Mutations in a nanobody designed against a Chloroflexota ubiquitin-like domain-containing protein

Target, a ubiquitin-like domain-containing protein from Chloroflexota (possibly one domain of it): MASIKVIIYDPTGSKKTPVELPGDVPMRRLIPALVSKMGLPTNQGANPITYRLDHRSSGKRLSDDESLADAGVQEDDILSLFPEVTAG

Starting nanobody, numbered sequentially along the chain: EVQLVESGGGQVETGGSLRLSCQASGSLSDLTGIAWFRQRPGKEREFVATINFLVIEETYGSSVKGRFTISRDNAKSTVYLQMNSLKPEDTAVYYCYAEDDYGGSWGQGTQVTVSS

Modelled complex:
Amino acid sequence: MASIKVIIYDPTGSKKTPVELPGDVPMRRLIPALVSKMGLPTNQGANPITYRLDHRSSGKRLSDDESLADAGVQEDDILSLFPEVTAG
Amino acid sequence: EVQLVESGGGQVETGGSLRLSCQASGSLSDLTGIAWFRQRPGKEREFVATINFLVIEETYGSSVKGRFTISRDNAKSTVYLQMNSLKPEDTAVYYCYAEDDYGGSWGQGTQVTVSS
């Protein structure tokens, strides 16, 4: 599966990072790698922080089992990271 | 657990080239990335290069940037380190290191000797 070049926005929208991602890898593997690349926190106190990706042009939130190809993400699309704090 | 086998080491003159191989026991798609480290005589193990498979990116140590190139062949489950313009200070045991979602594994190393 070919890679896709996209632009990742951090949660504030102030940091915009061009990256190349594999098109056939599910979000559950890609999102932690993006969180690490962006230097984002993985905990808020005792609670882990999970992140989601939103696909700006379609308005869709990408599900964990979905790949970029499954979601129809195109070259140069913007994907925004958003944190989700979950209680244990 | 992923197992790694390095090969391609040997002796070469200053200015020469070698290509190291790191063959993984499974598909590279199961890994987050592969890196090369080296241990020069009397020194601590140091970072040489890495290739990230999830956020596709290649990164190099400052002493090798411009001379070394990391690449992969998914069909062979192999990562390569092309080493050009070799210098005596590149003499070291070179190790590959792979990470998956659960941890990391080291290869056994391959000796590179650069003669002046």

All structures and effects on binding described here are computational predictions, not measurements.

Mutant 1. The nanobody receives valine in place of Leu31 (CDR1), which grazes target Arg29, and phenylalanine in place of Leu54 (CDR2), which rests against target Arg29, Leu30 and Ala33. Predicted binding is greatly reduced relative to the starting design. No reliable pose emerges. The aromatic ring may be too bulky for this helical surface, but the two mutations cannot be separated here.

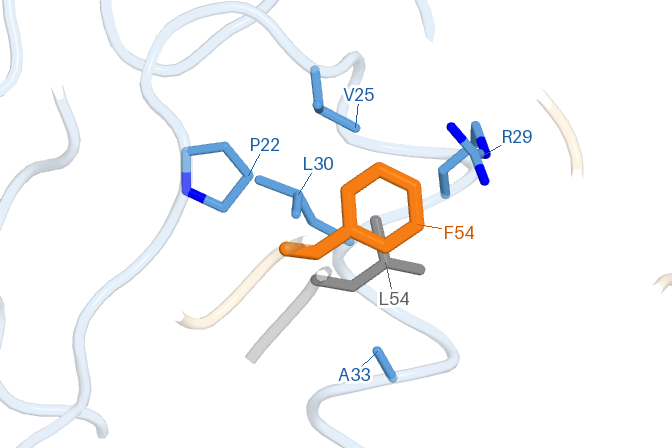
Phenylalanine in place of Leu54, overlaid on the earlier pose near target Arg29, Leu30 and Ala33, with the old side chain gray, the new one orange and target residues blue. Dashes in these pictures mark polar contacts in a single prediction; the text counts only contacts that most of the models share.

Mutant 2. Tryptophan is put in place of Asp101, a CDR3 residue that forms a salt bridge with target Arg29. The result is a large reduction in predicted binding. The nanobody cannot be placed with confidence, probably because a neutral indole cannot replace the charge pairing.

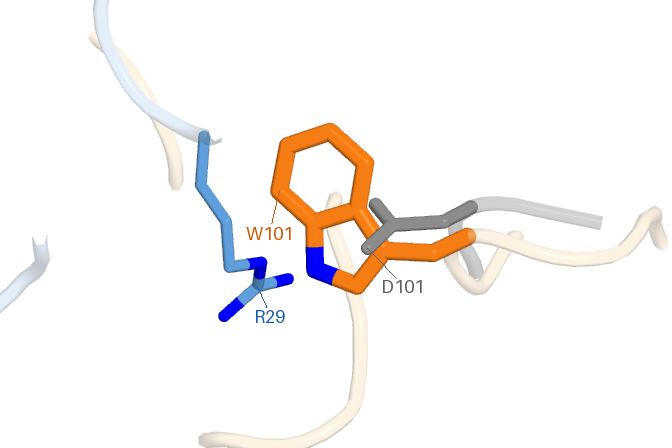
Tryptophan in place of Asp101, overlaid on the earlier pose beside target Arg29.

Mutant 3. This mutant has aspartate in place of Thr32 in CDR1, where the threonine only brushes target Arg29. Predicted binding is sharply reduced, and the pose becomes uncertain. An acid might be expected to suit a nearby arginine, so the contacts leave this unexplained.

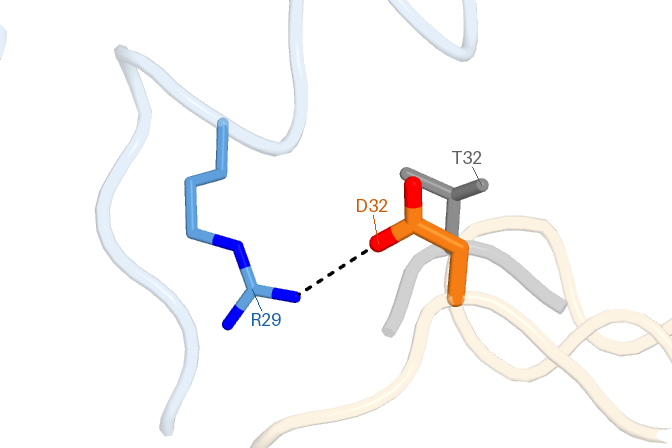
Aspartate in place of Thr32, with target Arg29.

Mutant 4. Serine is introduced in place of Gly33, a CDR1 residue with no consistent target contact. Predicted binding is improved, and this becomes the best design so far. The serine makes no lasting contact either, so any benefit is presumably indirect, perhaps through restricting a flexible backbone.

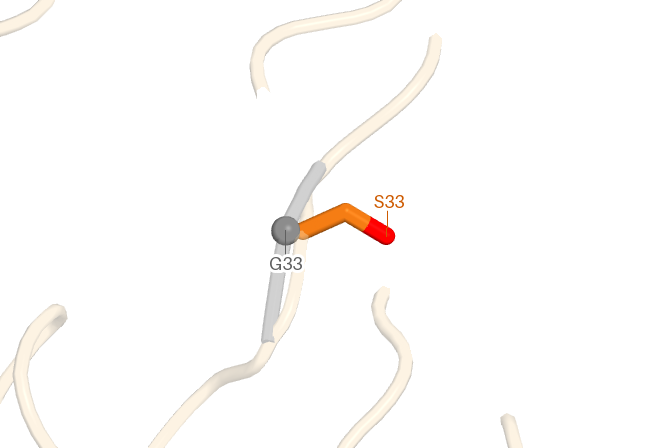
Serine in place of Gly33, with no target residue close enough to draw.

Mutant 5. With Ser33 carried forward, the nanobody takes tyrosine in place of Asp101, the salt-bridge partner of target Arg29. Predicted binding is reduced. The tyrosine finds no stable contact, and the backbone hydrogen bond between nanobody Asp30 and Arg29 also disappears. The carboxylate may therefore help hold the arginine where CDR1 can reach it.

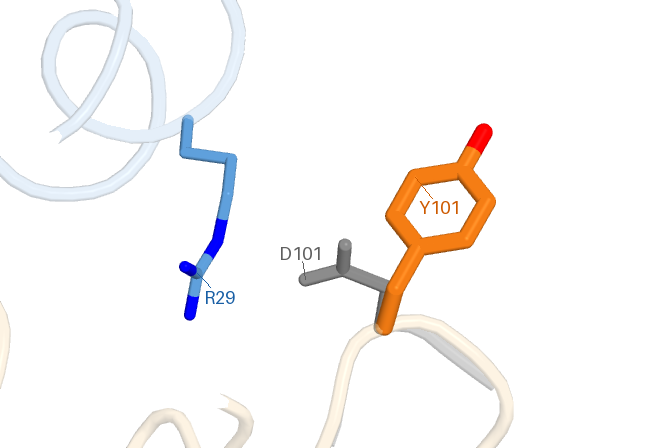
Tyrosine in place of Asp101, with target Arg29.

Mutant 6. The mutation is tyrosine in place of Ile56 in CDR2. The isoleucine shares a backbone-to-backbone hydrogen bond with target Glu20 and lies against Glu20, Leu21 and Pro22. Against the best design so far, predicted binding is greatly reduced. No dependable pose is found, suggesting that a large ring fits poorly where the two backbones meet.

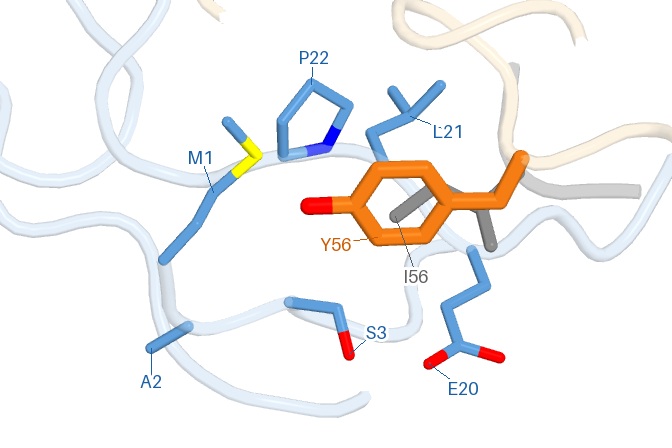
Tyrosine in place of Ile56, with target residues including Glu20, Leu21 and Pro22.

Mutant 7. Leucine is put in place of Phe53, a CDR2 residue in marginal contact with target Pro22. Predicted binding is improved, making this the best design so far. The leucine also just skims Pro22, while nanobody Ser29 gains a hydrogen bond to target Asp24 and nanobody Leu54 loses its packing against target Arg29. The smaller hydrophobic side chain may let the loops settle differently.

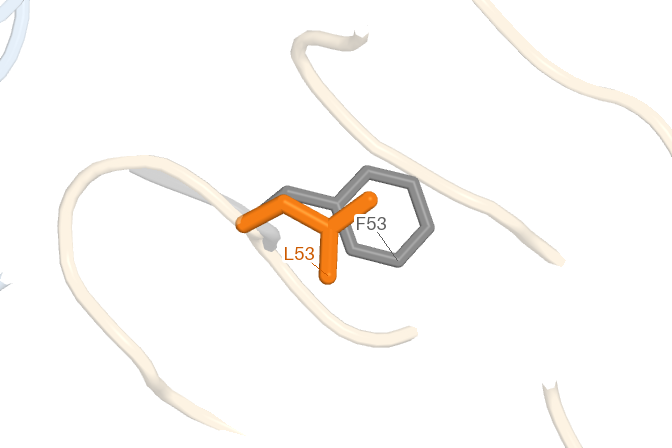
Leucine in place of Phe53, with no target residue close enough to draw.

Mutant 8. The design carrying Ser33 and Leu53 receives tyrosine in place of Leu31, which now has a backbone hydrogen bond to target Arg29, and isoleucine in place of Leu54, which contacts target Leu30 and Ala33. Predicted binding is much reduced, with no convincing pose. Either the added bulk at position 31 or the altered branching at position 54 could be responsible.

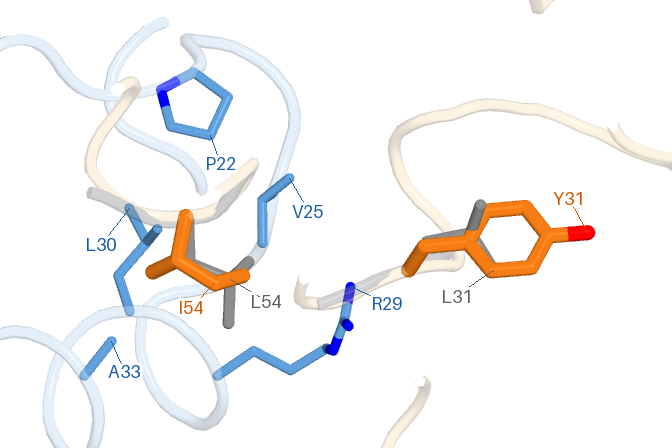
Isoleucine in place of Leu54 and tyrosine in place of Leu31, overlaid on the earlier pose near target Arg29, Leu30 and Ala33.

Mutant 9. Arginine is introduced in place of Val55, which nestles from CDR2 among target Val19, Leu21, Ala33, Leu34 and Lys37. A large reduction in predicted binding follows, and the complex is no longer modelled reliably. A long, charged side chain is likely a poor match for this mostly hydrophobic site between strand and helix, especially beside a lysine.

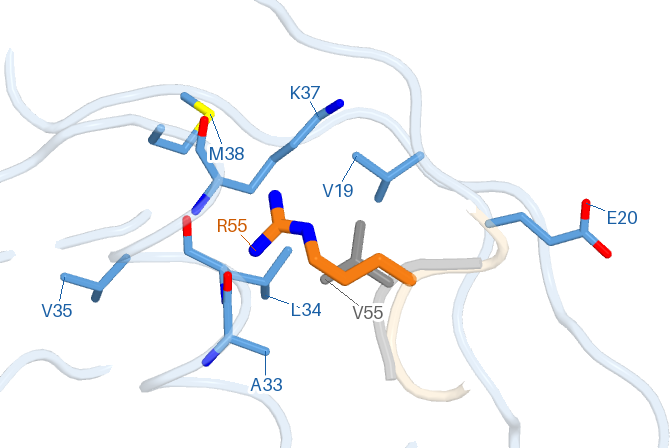
Arginine in place of Val55, overlaid on the earlier pose near target Val19, Ala33, Leu34 and Lys37.

Mutant 10. This mutant combines glutamate in place of Asp30, which has a backbone hydrogen bond to target Arg29, with proline in place of Ile56, which pairs with the backbone of target Glu20 and contacts Glu20 and Pro22. Predicted binding is greatly reduced, and no pose is well supported. Proline lacks an amide hydrogen and could disrupt the backbone pairing, although the glutamate may also contribute.

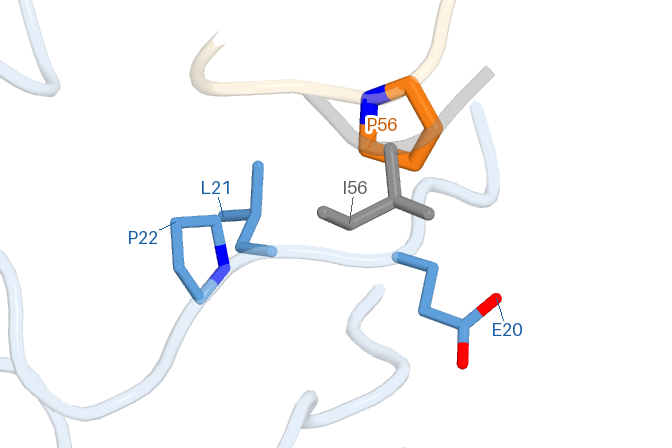
Proline in place of Ile56, with target Glu20, Leu21 and Pro22.

Mutant 11. The nanobody has arginine in place of Asp30, the CDR1 residue linked by a backbone hydrogen bond to target Arg29. Predicted binding is sharply reduced. That bond survives, but two positive charges now lie close together. Nanobody Ser29 loses its bond to target Asp24, Leu54 exchanges target Leu30 for Val25, and Val55 loses contact with target Val19. Repulsion plausibly shifts the whole interface.

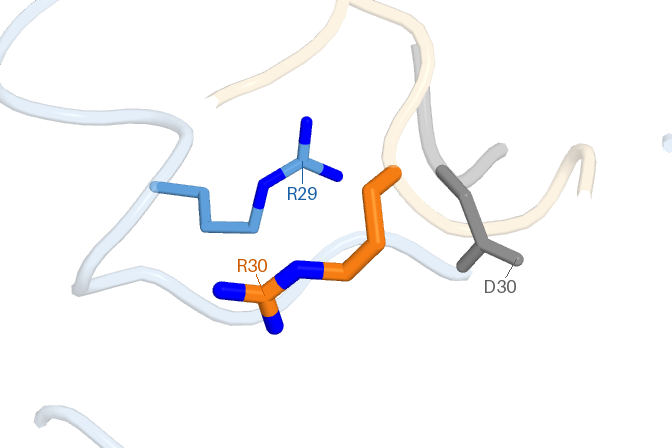
Arginine in place of Asp30, with target Arg29.

Mutant 12. Lysine is put in place of Glu99, a CDR3 residue without a persistent target contact. Predicted binding is essentially unchanged, and the mutation is not kept. The lysine also stays clear of the target, which probably explains why the charge reversal is tolerated.

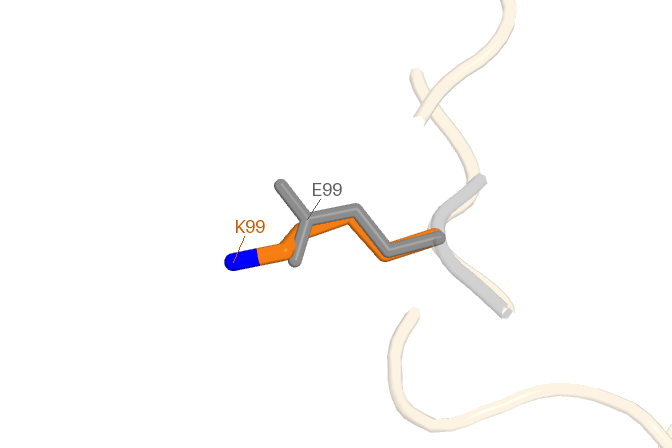
Lysine in place of Glu99, with no target residue close enough to draw.

Mutant 13. Tryptophan in place of Asp101 is tested again, now alongside Ser33 and Leu53, with the aspartate still paired with target Arg29. Once more, predicted binding is greatly reduced and the pose is unresolved. Both aromatic replacements at this position point to a need for the negative charge.

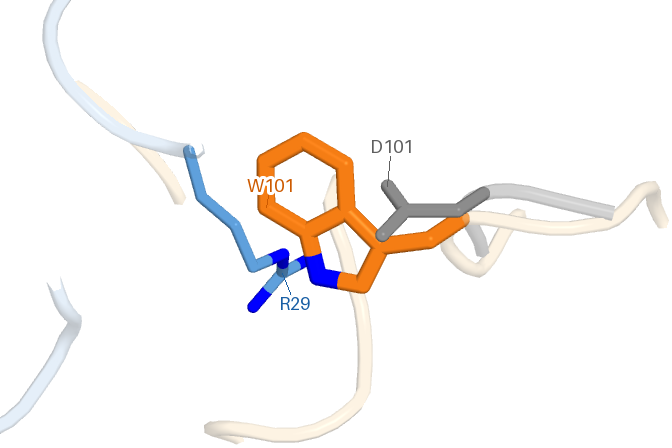
Tryptophan in place of Asp101, overlaid on the earlier pose next to target Arg29.

Mutant 14. Valine is introduced in place of Ile56, which hydrogen-bonds to the backbone of target Glu20 and sits against Glu20 and Pro22. Predicted binding is greatly reduced. Although valine is only one carbon smaller, no trustworthy pose remains. Taken with the tyrosine result, this suggests that the site needs a close fit in size and shape.

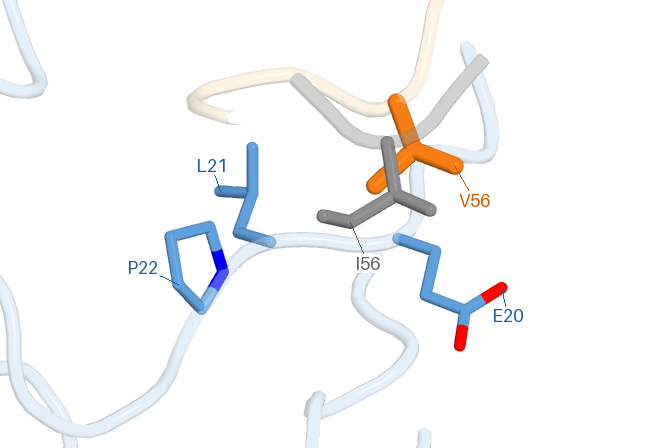
Valine in place of Ile56, with target Glu20, Leu21 and Pro22.

Mutant 15. The mutations are asparagine in place of Thr32, which lightly touches target Arg29, and aspartate in place of Asn52, a CDR2 residue with no regular target contact. Predicted binding is improved, and both are carried forward in the best design so far. Asn32 hydrogen-bonds to Arg29, while Asp52 just reaches target Lys37. The new bond or a favorable charge near the lysine could explain the gain, but neither mutation is tested alone. The neutral amide is accommodated at position 32 where aspartate was not, possibly because nanobody Asp30 and Asp101 already bring negative charge to this area.

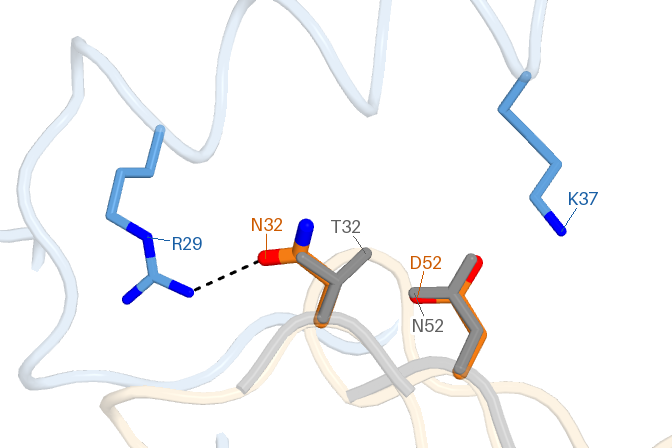
Asparagine in place of Thr32 and aspartate in place of Asn52, with target Arg29 and Lys37.

Mutant 16. The only mutation is phenylalanine in place of Leu54, which lies against target Leu30 and Ala33. Predicted binding is much reduced, and the nanobody has no well-defined placement. In this background the phenylalanine is enough to cause the loss, consistent with limited room against the helix.

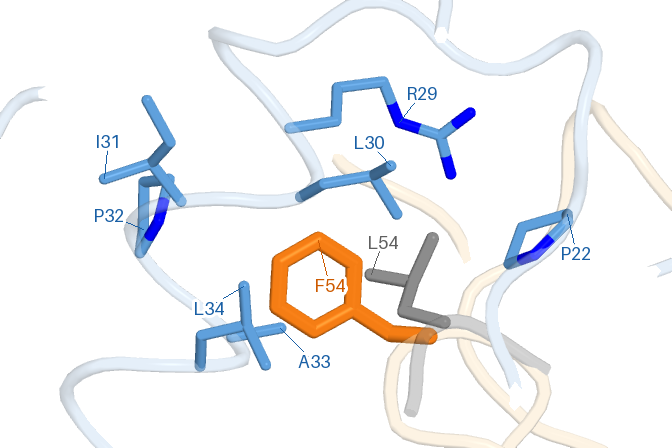
Phenylalanine in place of Leu54, overlaid on the earlier pose near target Leu30, Pro32 and Ala33.

Mutant 17. Aspartate is put in place of Leu53, which grazes target Pro22. There is a large reduction in predicted binding, with no reliable pose. So slight a contact hardly explains this. Since phenylalanine and leucine both support a modelled complex, a hydrophobic residue may be needed to shape CDR2.

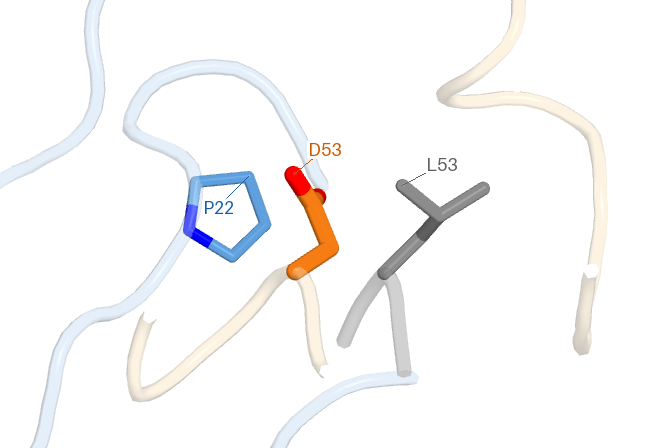
Aspartate in place of Leu53, overlaid on the earlier pose beside target Pro22.

Mutant 18. CDR1 receives phenylalanine in place of Ser29 and isoleucine in place of Leu31. Both original residues have backbone hydrogen bonds to target Arg29, and the serine also bonds to target Asp24. Predicted binding is greatly reduced, and the pose is uncertain. Losing the serine hydroxyl or distorting the loop could account for this, but the individual effects are unknown.

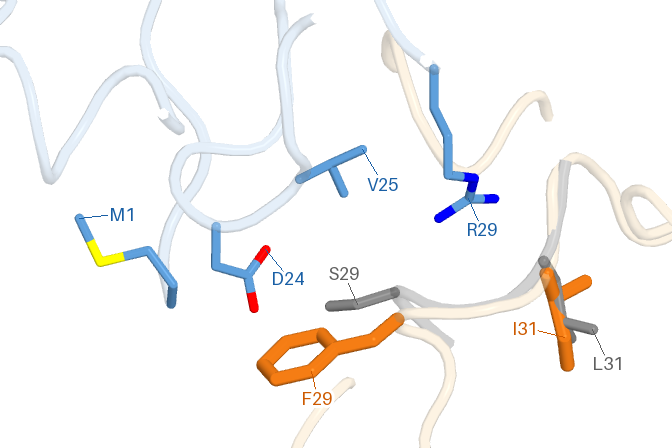
Phenylalanine in place of Ser29 and isoleucine in place of Leu31, overlaid on the earlier pose near target Asp24 and Arg29.

The best design overall is mutant 15, which carries Asn32, Ser33, Asp52 and Leu53. Its predicted binding is greatly improved over the starting design, and its interface is modelled with confidence.

Final nanobody: EVQLVESGGGQVETGGSLRLSCQASGSLSDLNSIAWFRQRPGKEREFVATIDLLVIEETYGSSVKGRFTISRDNAKSTVYLQMNSLKPEDTAVYYCYAEDDYGGSWGQGTQVTVSS

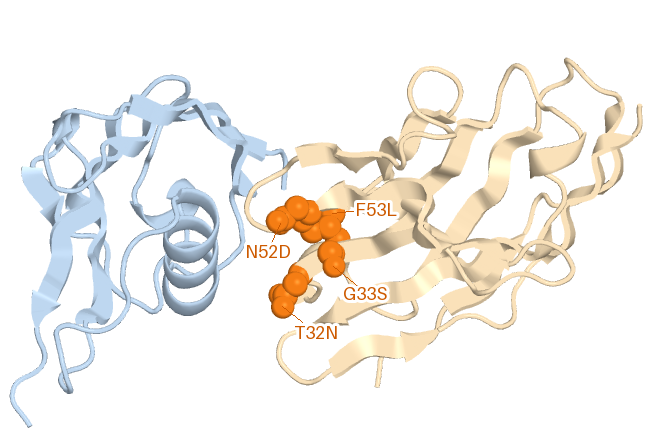
The final complex, with the target pale blue, the nanobody pale orange and side chains that differ from the start as orange spheres.

Against this target, the predictions favor a closely fitted aliphatic CDR2 segment flanked by polar contacts. Nanobody Leu54 meets target Leu30 and Ala33, Val55 occupies the site formed by Val19, Leu21, Ala33, Leu34 and Lys37, and Ile56 covers Glu20 to Pro22 while pairing with the Glu20 backbone. Salt bridges join nanobody Glu57 to target Lys37 and framework Arg72 to target Glu20, although neither is probed by mutation.

Target Arg29 is the polar focus. The predictions favor aspartate at nanobody position 101 to pair with it, and a CDR1 that offers backbone hydrogen bonds from Ser29, Asp30 and Leu31, with Ser29 also reaching target Asp24. They also favor serine at 33, leucine at 53, and asparagine at 32 together with aspartate at 52. They disfavor aromatic rings at 54, 56 and 101, arginine at 30 or 55, aspartate at 32 or 53, and even a slight shortening of Ile56.